# Substitutions in a minibinder against a GNAT family acetyltransferase

The target was an acetyltransferase (GNAT) family protein from Pseudomonadota.

Target sequence: MRLCKCSCSTAKTTRAWSDNQDSPIGLGRVIGDGGCFFVITDIAVIPQHQKKGVGDRIMRALMNYIQRHAPPSAYISLIASHGTPAFYARYGFEPALPPERAGMFLRIA

Starting binder: MESALYEFFFIRARGNTLFVTLVTQDGKGTVKVLYNDEEIEKELTEKELSRIVSRLAEFGSRFKQAVSAILSV

Backbone model:
Amino acid sequence: MRLCKCSCSTAKTTRAWSDNQDSPIGLGRVIGDGGCFFVITDIAVIPQHQKKGVGDRIMRALMNYIQRHAPPSAYISLIASHGTPAFYARYGFEPALPPERAGMFLRIA
Amino acid sequence: MESALYEFFFIRARGNTLFVTLVTQDGKGTVKVLYNDEEIEKELTEKELSRIVSRLAEFGSRFKQAVSAILSV
Repeated sequence: MRLCKCSCSTAKTTRAWSDNQDSPIGLGRVIGDGGCFFVITDIAVIPQHQKKGVGDRIMRALMNYIQRHAPPSAYISLIASHGTPAFYARYGFEPALPPERAGMFLRIA
Repeated sequence: MESALYEFFFIRARGNTLFVTLVTQDGKGTVKVLYNDEEIEKELTEKELSRIVSRLAEFGSRFKQAVSAILSV
């Protein structure tokens, strides 16, 4: 079942995500506090669709959303995986480099 | 006033896109869904909000895990 324009049910949206005939090939996620801080996470593209502009489409959609909804001077951060900081640099991200900055993370067991 | 913003963007094999924005404030929520260019907006009950957040997080996590397994990362 595809999402209907008139639908108010999240159950229909959830079922659209499980449609086997038009499966997801790429995902992007941003989390914000409703203010000046945003985190981009969960950027992923399945291998058979990589290097075909899918990652760019994801990033442009996320950046466009942030630009429309974020106040001036909003701060956006991410942790780049696979050693691909060059990909994110295309959208204005700067690497966090010693001694001025360092990336820090912790996974709770 | 407590608030949060959740944003999910998915692109599918046939080129369809799904953009889900969930805004919460003081236990209330509004979900906005863009399916390609068609927009639907709905205010959510507390139960609906809790269920949406849980399902979107679960789906995103499972998708990322599947891609990582294929890439052997």

Nothing was tested in the laboratory: all structures and effects on binding here are a model's predictions.

## S3R

S3R, in the binder's first strand, left computed binding about the same. Neither the serine nor the longer, positively charged arginine gave a reliable placement on the target, so there were no contacts to compare. The starting design remained the incumbent.

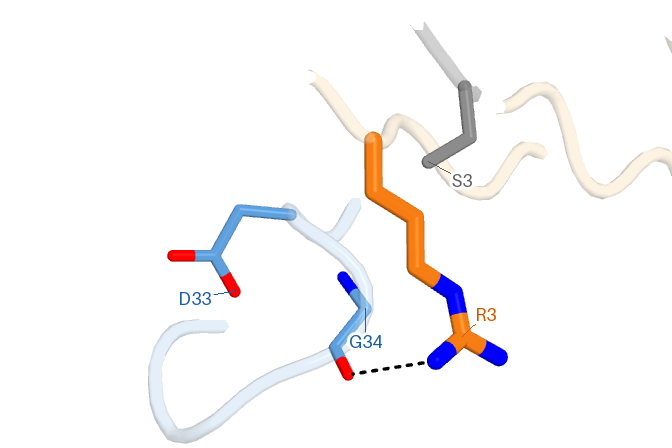
S3R near target D33 and G34, with the old side chain gray, the new one orange and target residues blue, as in all close-ups. Dashes in these pictures mark polar contacts in a single prediction; the discussion ignores those that don't recur across predictions.

## E7F

Further along that strand, E7F was expected neither to help nor to hurt. Exchanging an acid for an aromatic ring left the binding mode unresolved, and the substitution was dropped.

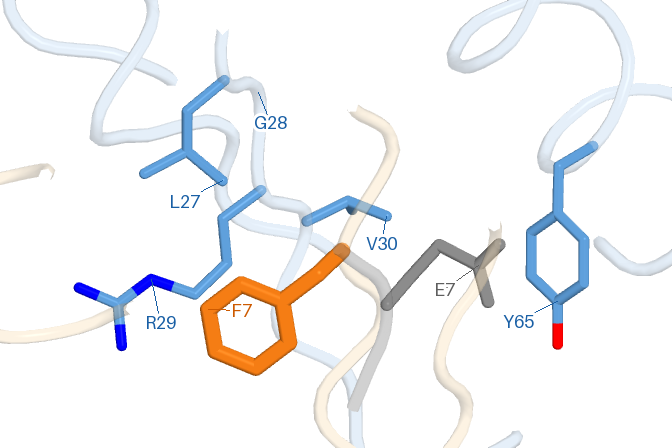
E7F with target L27 through V30 and Y65.

## V67M

The helix substitution V67M made no real difference to predicted binding. Methionine is longer and more flexible than valine, but this mutant also lacked a dependable pose. The incumbent stayed.

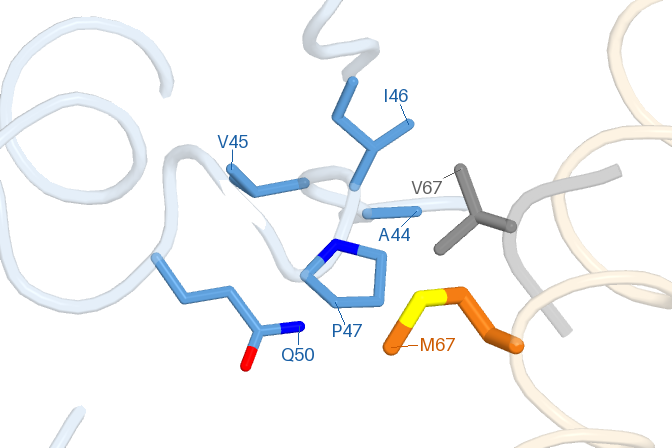
V67M with target A44 through P47 and Q50.

## L5E, A13E, E38R and G60A

Computed binding went up with L5E, A13E, E38R and G60A together, and this mutant became the incumbent.

A defined pose emerged, with the binder's first strand paired along the target's strand from I25 to G32. At one end, binder E5 made a backbone hydrogen bond with target G32, lay against G34 and hydrogen bonded to Y65. In the loop at the other end, binder E13 bonded through its backbone to target D22 and S23 and rested on I25. The binder's A60, in the helix, touched target L27, while its R38, in the fourth strand, had no lasting partner on the target. Alanine generally steadies a helix better than glycine, but no single substitution could be credited.

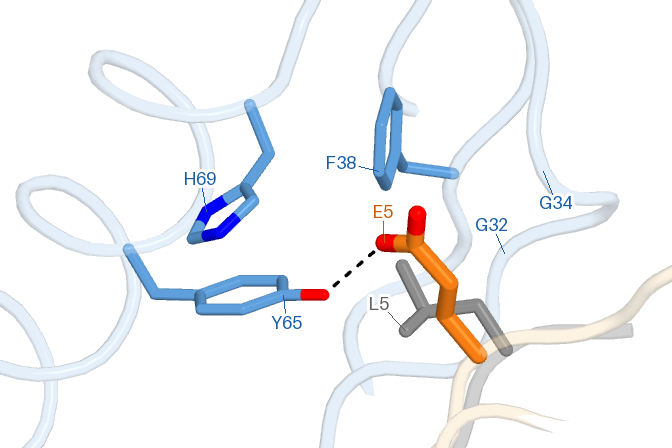
L5E with target G32, G34, F38, Y65 and H69.

## I11L

I11L, in the first strand, was computed to be neutral and was not kept. Both isomers made backbone hydrogen bonds with target I25 and G26. Isoleucine packed against target G26, R57 and I58, whereas leucine, in a shifted pose, met I25, V54 and R57. Binder R12 gained a salt bridge with target D22, and binder F19 left target Y65. The site seemed to accept either aliphatic shape.

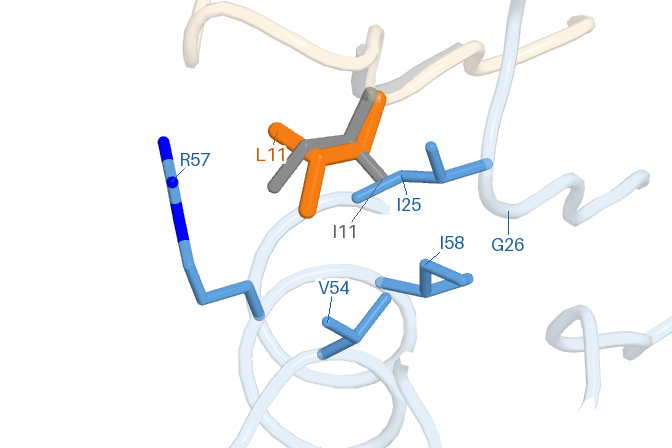
I11L with target I25, G26, V54, R57 and I58.

## E5W

Predicted binding held level with E5W. Tryptophan retained the backbone bond to target G32, gave up the hydrogen bond to Y65 and spread over G32, G34 and F38. The added packing brought no net benefit, so the binder kept E5.

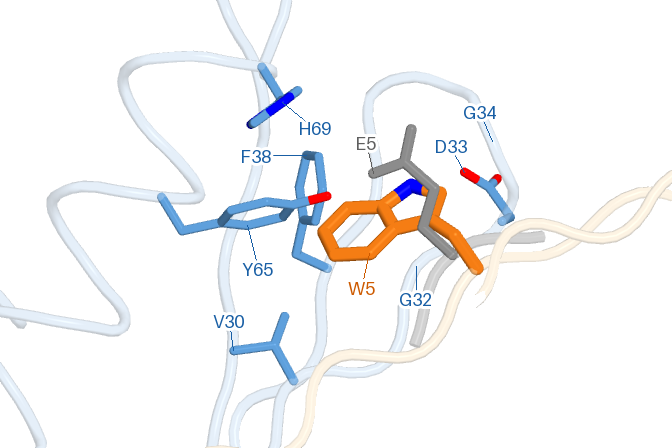
E5W with target V30, G32, D33, G34, F38, Y65 and H69.

## E5S

E5S was predicted to stabilize the complex greatly and gave the new incumbent. Serine preserved only the backbone bond to target G32, losing glutamate's contacts with G34 and Y65, so the contacts alone did not explain the gain. Since serine outdid both glutamate and tryptophan, one inference is that a small side chain lets this end of the strand pair more comfortably.

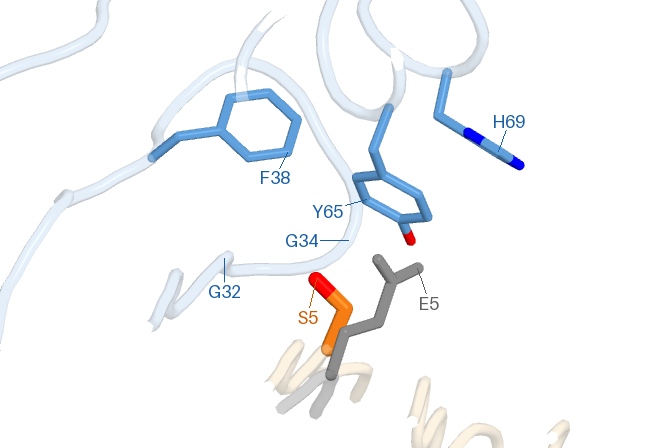
E5S with target G32, G34, F38, Y65 and H69.

## I40K

Computed binding fell sharply with I40K, in the binder's fourth strand, and the mutant was discarded. Neither residue touched the target consistently, leaving no explanation at the interface. Isoleucine suits strands and hydrophobic cores, so lysine may have weakened the binder's own fold.

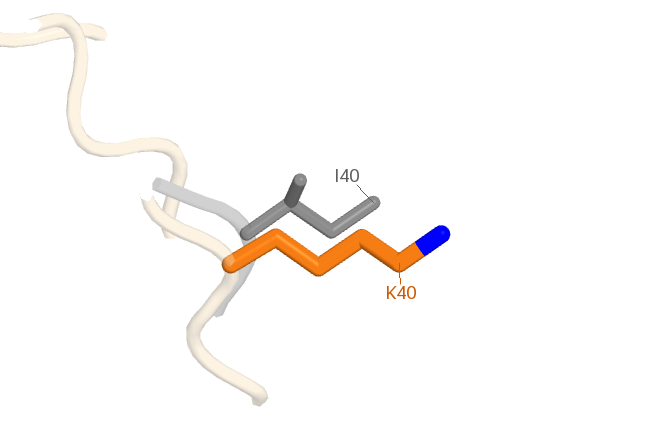
I40K, with no target residue close enough to be drawn.

## F63K

F63K, in the helix, was computed to be strongly unfavorable and was rejected. The phenylalanine had covered a largely nonpolar patch of target P24, I25, G26, L27, A44 and I46. Lysine instead formed a salt bridge with target D42, and the pose moved.

Binder R12 found hydrogen bonds to the backbone of target A16 and D19, and binder R14 paired with D19's charge. However, binder S5, T21 and A60 lost their holds on target G32, Y65 and L27, respectively. The new polar contacts apparently could not replace a buried ring and the arrangement it supported.

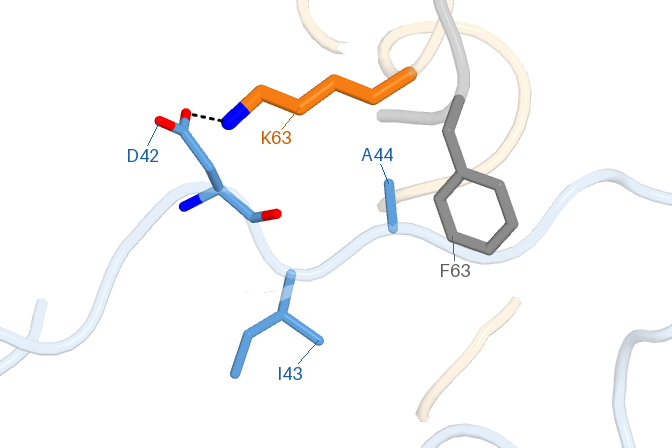
F63K with target D42, I43 and A44, the old binder laid onto the new pose.

## I11L, R12T, F63N and V67A

Combining I11L and R12T in the first strand with F63N and V67A in the helix was expected to hurt binding badly. The incumbent stood.

Binder L11 kept the strand pairing and packed as it had before. T12 stayed against target D22, S23 and P24, hydrogen bonding to D22, but lost arginine's contact with W17. Of phenylalanine's broad patch, N63 reached only target I46, and A67 merely grazed I43 where valine had rested on V45 and I46. As the pose shifted, binder F8 and F59 picked up packing on the target strand, while binder T21, A60 and I70 left target Y65, L27 and P47. Lost hydrophobic bulk on the helix was a plausible cause, consistent with F63K, though it was not isolated here.

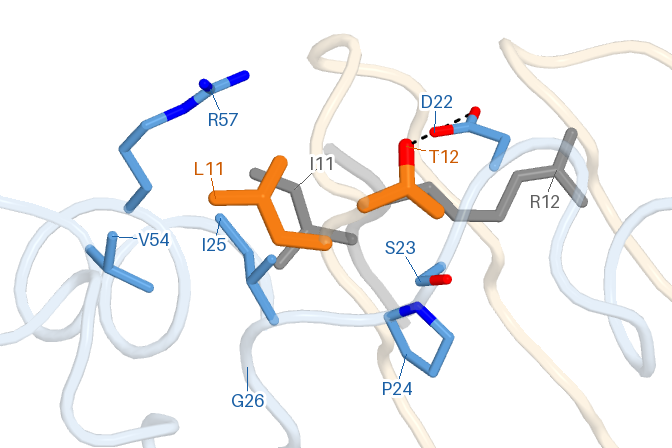
I11L and R12T with target D22 through G26, V54 and R57.

## F10W, E13Q, T17I and F59R

The mutant carrying F10W, E13Q, T17I and F59R was predicted to destabilize the complex severely and was set aside. It no longer had a credible pose. In the incumbent, first-strand F10 lay on target L27, and loop residue E13 engaged target D22, S23, I25 and H49. Second-strand T17 only brushed target R57, as helix residue F59 did P24 and L27. A larger ring or a new charge near L27 might have been disruptive, but the blame could not be assigned.

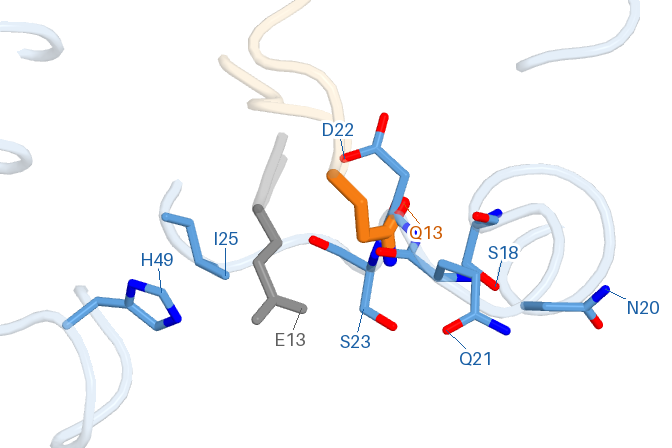
E13Q with target S18, N20 through S23, I25 and H49, the mutant laid onto the earlier design's pose.

## F9Y, K42R, R55E and L71R

With F9Y, K42R, R55E and L71R, computed binding went down, and none was retained. Contacts changed little. Like phenylalanine, binder Y9 bonded to the backbone of target G28 and packed on I58 and A61. Fourth-strand R42 gained just a glancing contact with target K5. On the helix, position 55 still had no steady target partner, and R71 lay on target P47 as leucine had. Placing a hydroxyl or a charge against nonpolar surface may have been costly, but the cause remained uncertain.

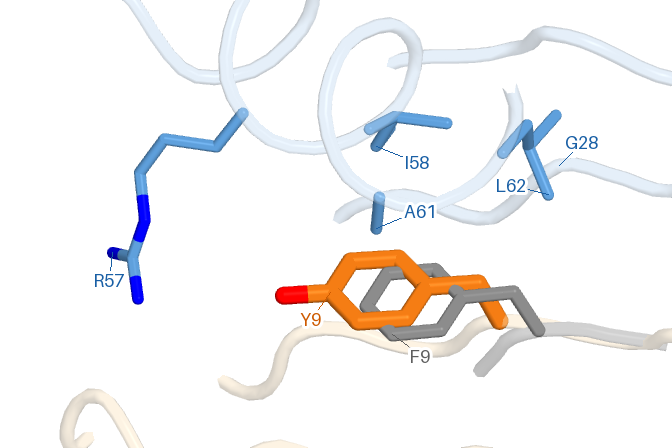
F9Y with target G28, R57, I58, A61 and L62.

## R12H

R12H, at the end of the first strand, was computed to be favorable and was carried forward. Arginine had packed on target W17, D22, S23 and P24 and hydrogen bonded to the W17 backbone. Histidine kept only the packing on D22 through P24. The pose also shifted, taking binder V67 off target V45. These losses did not account for the improvement, though a compact ring may be cheaper to immobilize against this loop than a flexible arginine.

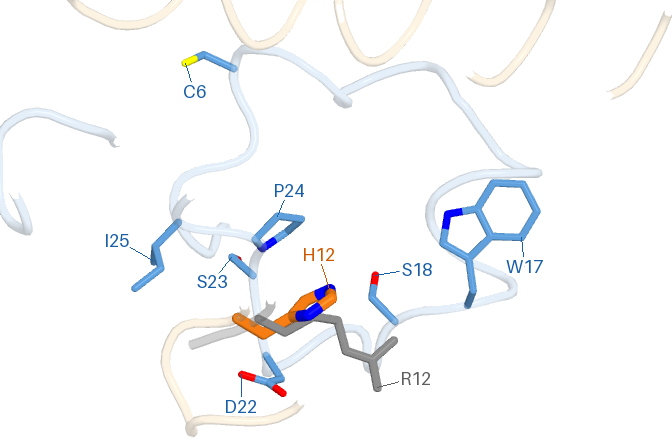
R12H with target C6, W17, S18 and D22 through I25.

## N36R

N36R, in a binder loop, sent computed binding steeply down, so asparagine stayed. Neither side chain made a persistent target contact, yet binder L18 lost target W17 and binder F19 lost target L62. The effect looked indirect. Asparagine readily adopts the backbone angles of tight turns, and replacing it may have distorted the binder's sheet.

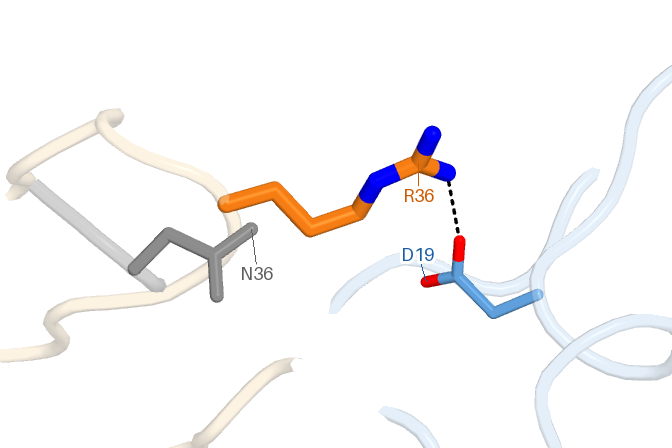
N36R with target D19, the old binder laid onto the new pose.

## E7N

E7N, in the first strand, was expected to help, and the mutant took over as incumbent. Asparagine preserved glutamate's backbone pairing with target V30, its packing on V30 and Y65, and its hydrogen bond to Y65. It added a hydrogen bond to the V30 backbone, which a side-chain amide can donate and a carboxylate cannot. Binder F59 also settled on target L27, and binder K64 on target A44. The extra bond plausibly contributed. Phenylalanine, which had changed little here in the starting design, could not offer it.

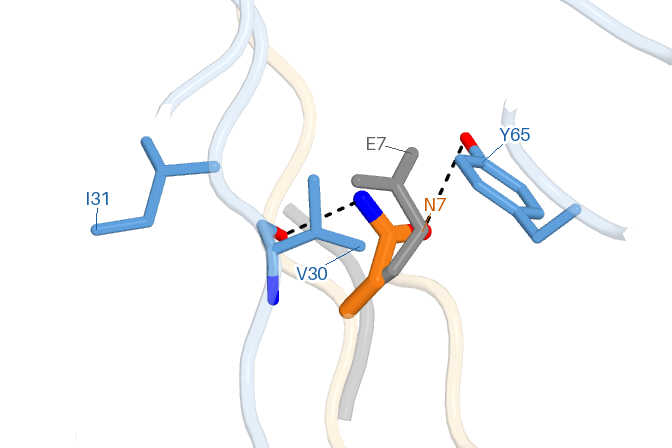
E7N with target V30, I31 and Y65.

## I11L, H12I, R14S and F63K

Together, I11L, H12I, R14S and F63K were computed to be highly unfavorable, and the incumbent was unchanged. The mutant could not be placed reliably. Previously, binder I11 had paired with the target strand, H12 had covered target D22 through P24, loop residue R14 had held target D22, and F63 had filled the nonpolar patch. F63K was the leading suspect, since alone it had greatly lowered predicted binding whereas I11L had not. The other substitutions could also have contributed.

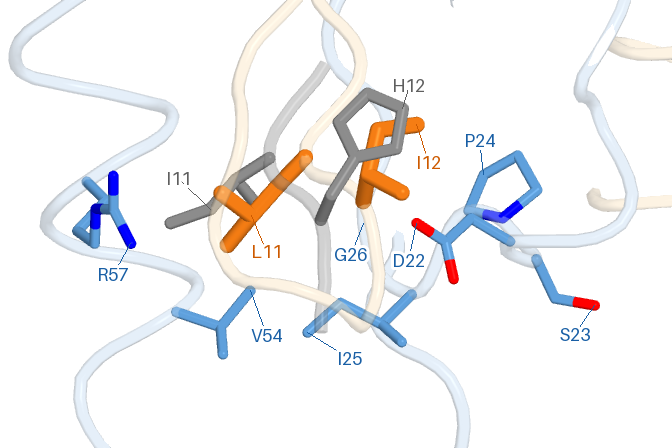
I11L and H12I with target D22 through G26, V54 and R57.

## A57R

A57R, in the helix, was predicted to destabilize the complex and was not adopted. Alanine had only skimmed target R29, whereas arginine brought a positive charge close to that positive side chain. Binder Y6, F59 and A60 also lost their packing on target I31, L27 and D42, respectively. Repulsion probably loosened the surrounding interface.

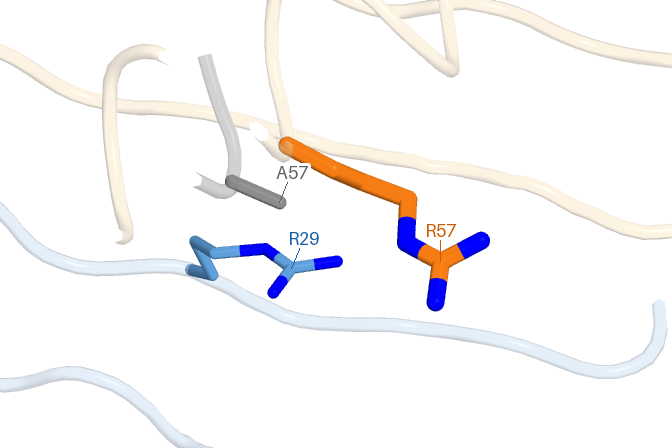
A57R with target R29.

## The resulting design

The best design was the incumbent established by E7N. It differed from the start by L5S, E7N, R12H, A13E, E38R and G60A, with far better computed binding and a confidently predicted interface.

Final binder: MESASYNFFFIHERGNTLFVTLVTQDGKGTVKVLYNDREIEKELTEKELSRIVSRLAEFASRFKQAVSAILSV

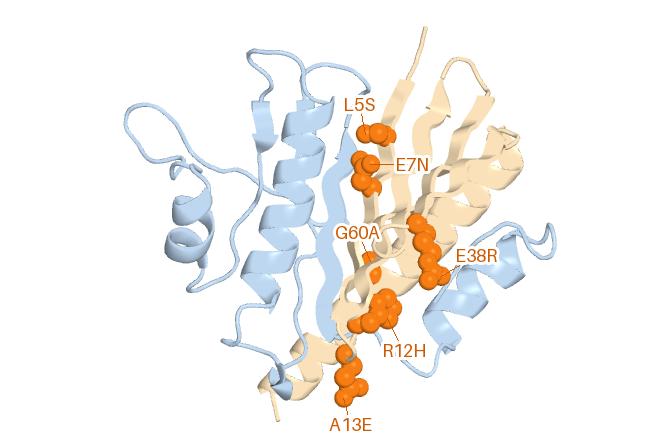
The final complex, with the target pale blue, the binder pale orange and side chains that differ from the start as orange spheres.

## What this target wants from a binder

The predictions favored a binder strand paired with target I25 to G32 through the backbone of positions 5, 7, 9 and 11. Position 5 did best with a small serine, and position 7 with an amide able to bond to target V30 and Y65. Nonpolar F9 and I11, with leucine tolerated at 11, met the target helix around I58, as did binder F19 and T21 nearer Y65. Binder H12, E13 and R14 held the target loop around D22, with histidine preferred over arginine at 12.

On the binder's helix, the predictions favored an aromatic F63 over the patch around target L27 and I46. Nonpolar F59, A60, V67, I70 and L71 accompanied it, though their individual contributions were not established, and binder K64 supplied a salt bridge to target D42.

The predictions argued against lysine at binder position 63, a positive charge at 57 beside target R29, and long basic replacements for binder N36 and I40, even though those residues made no steady contact with the target.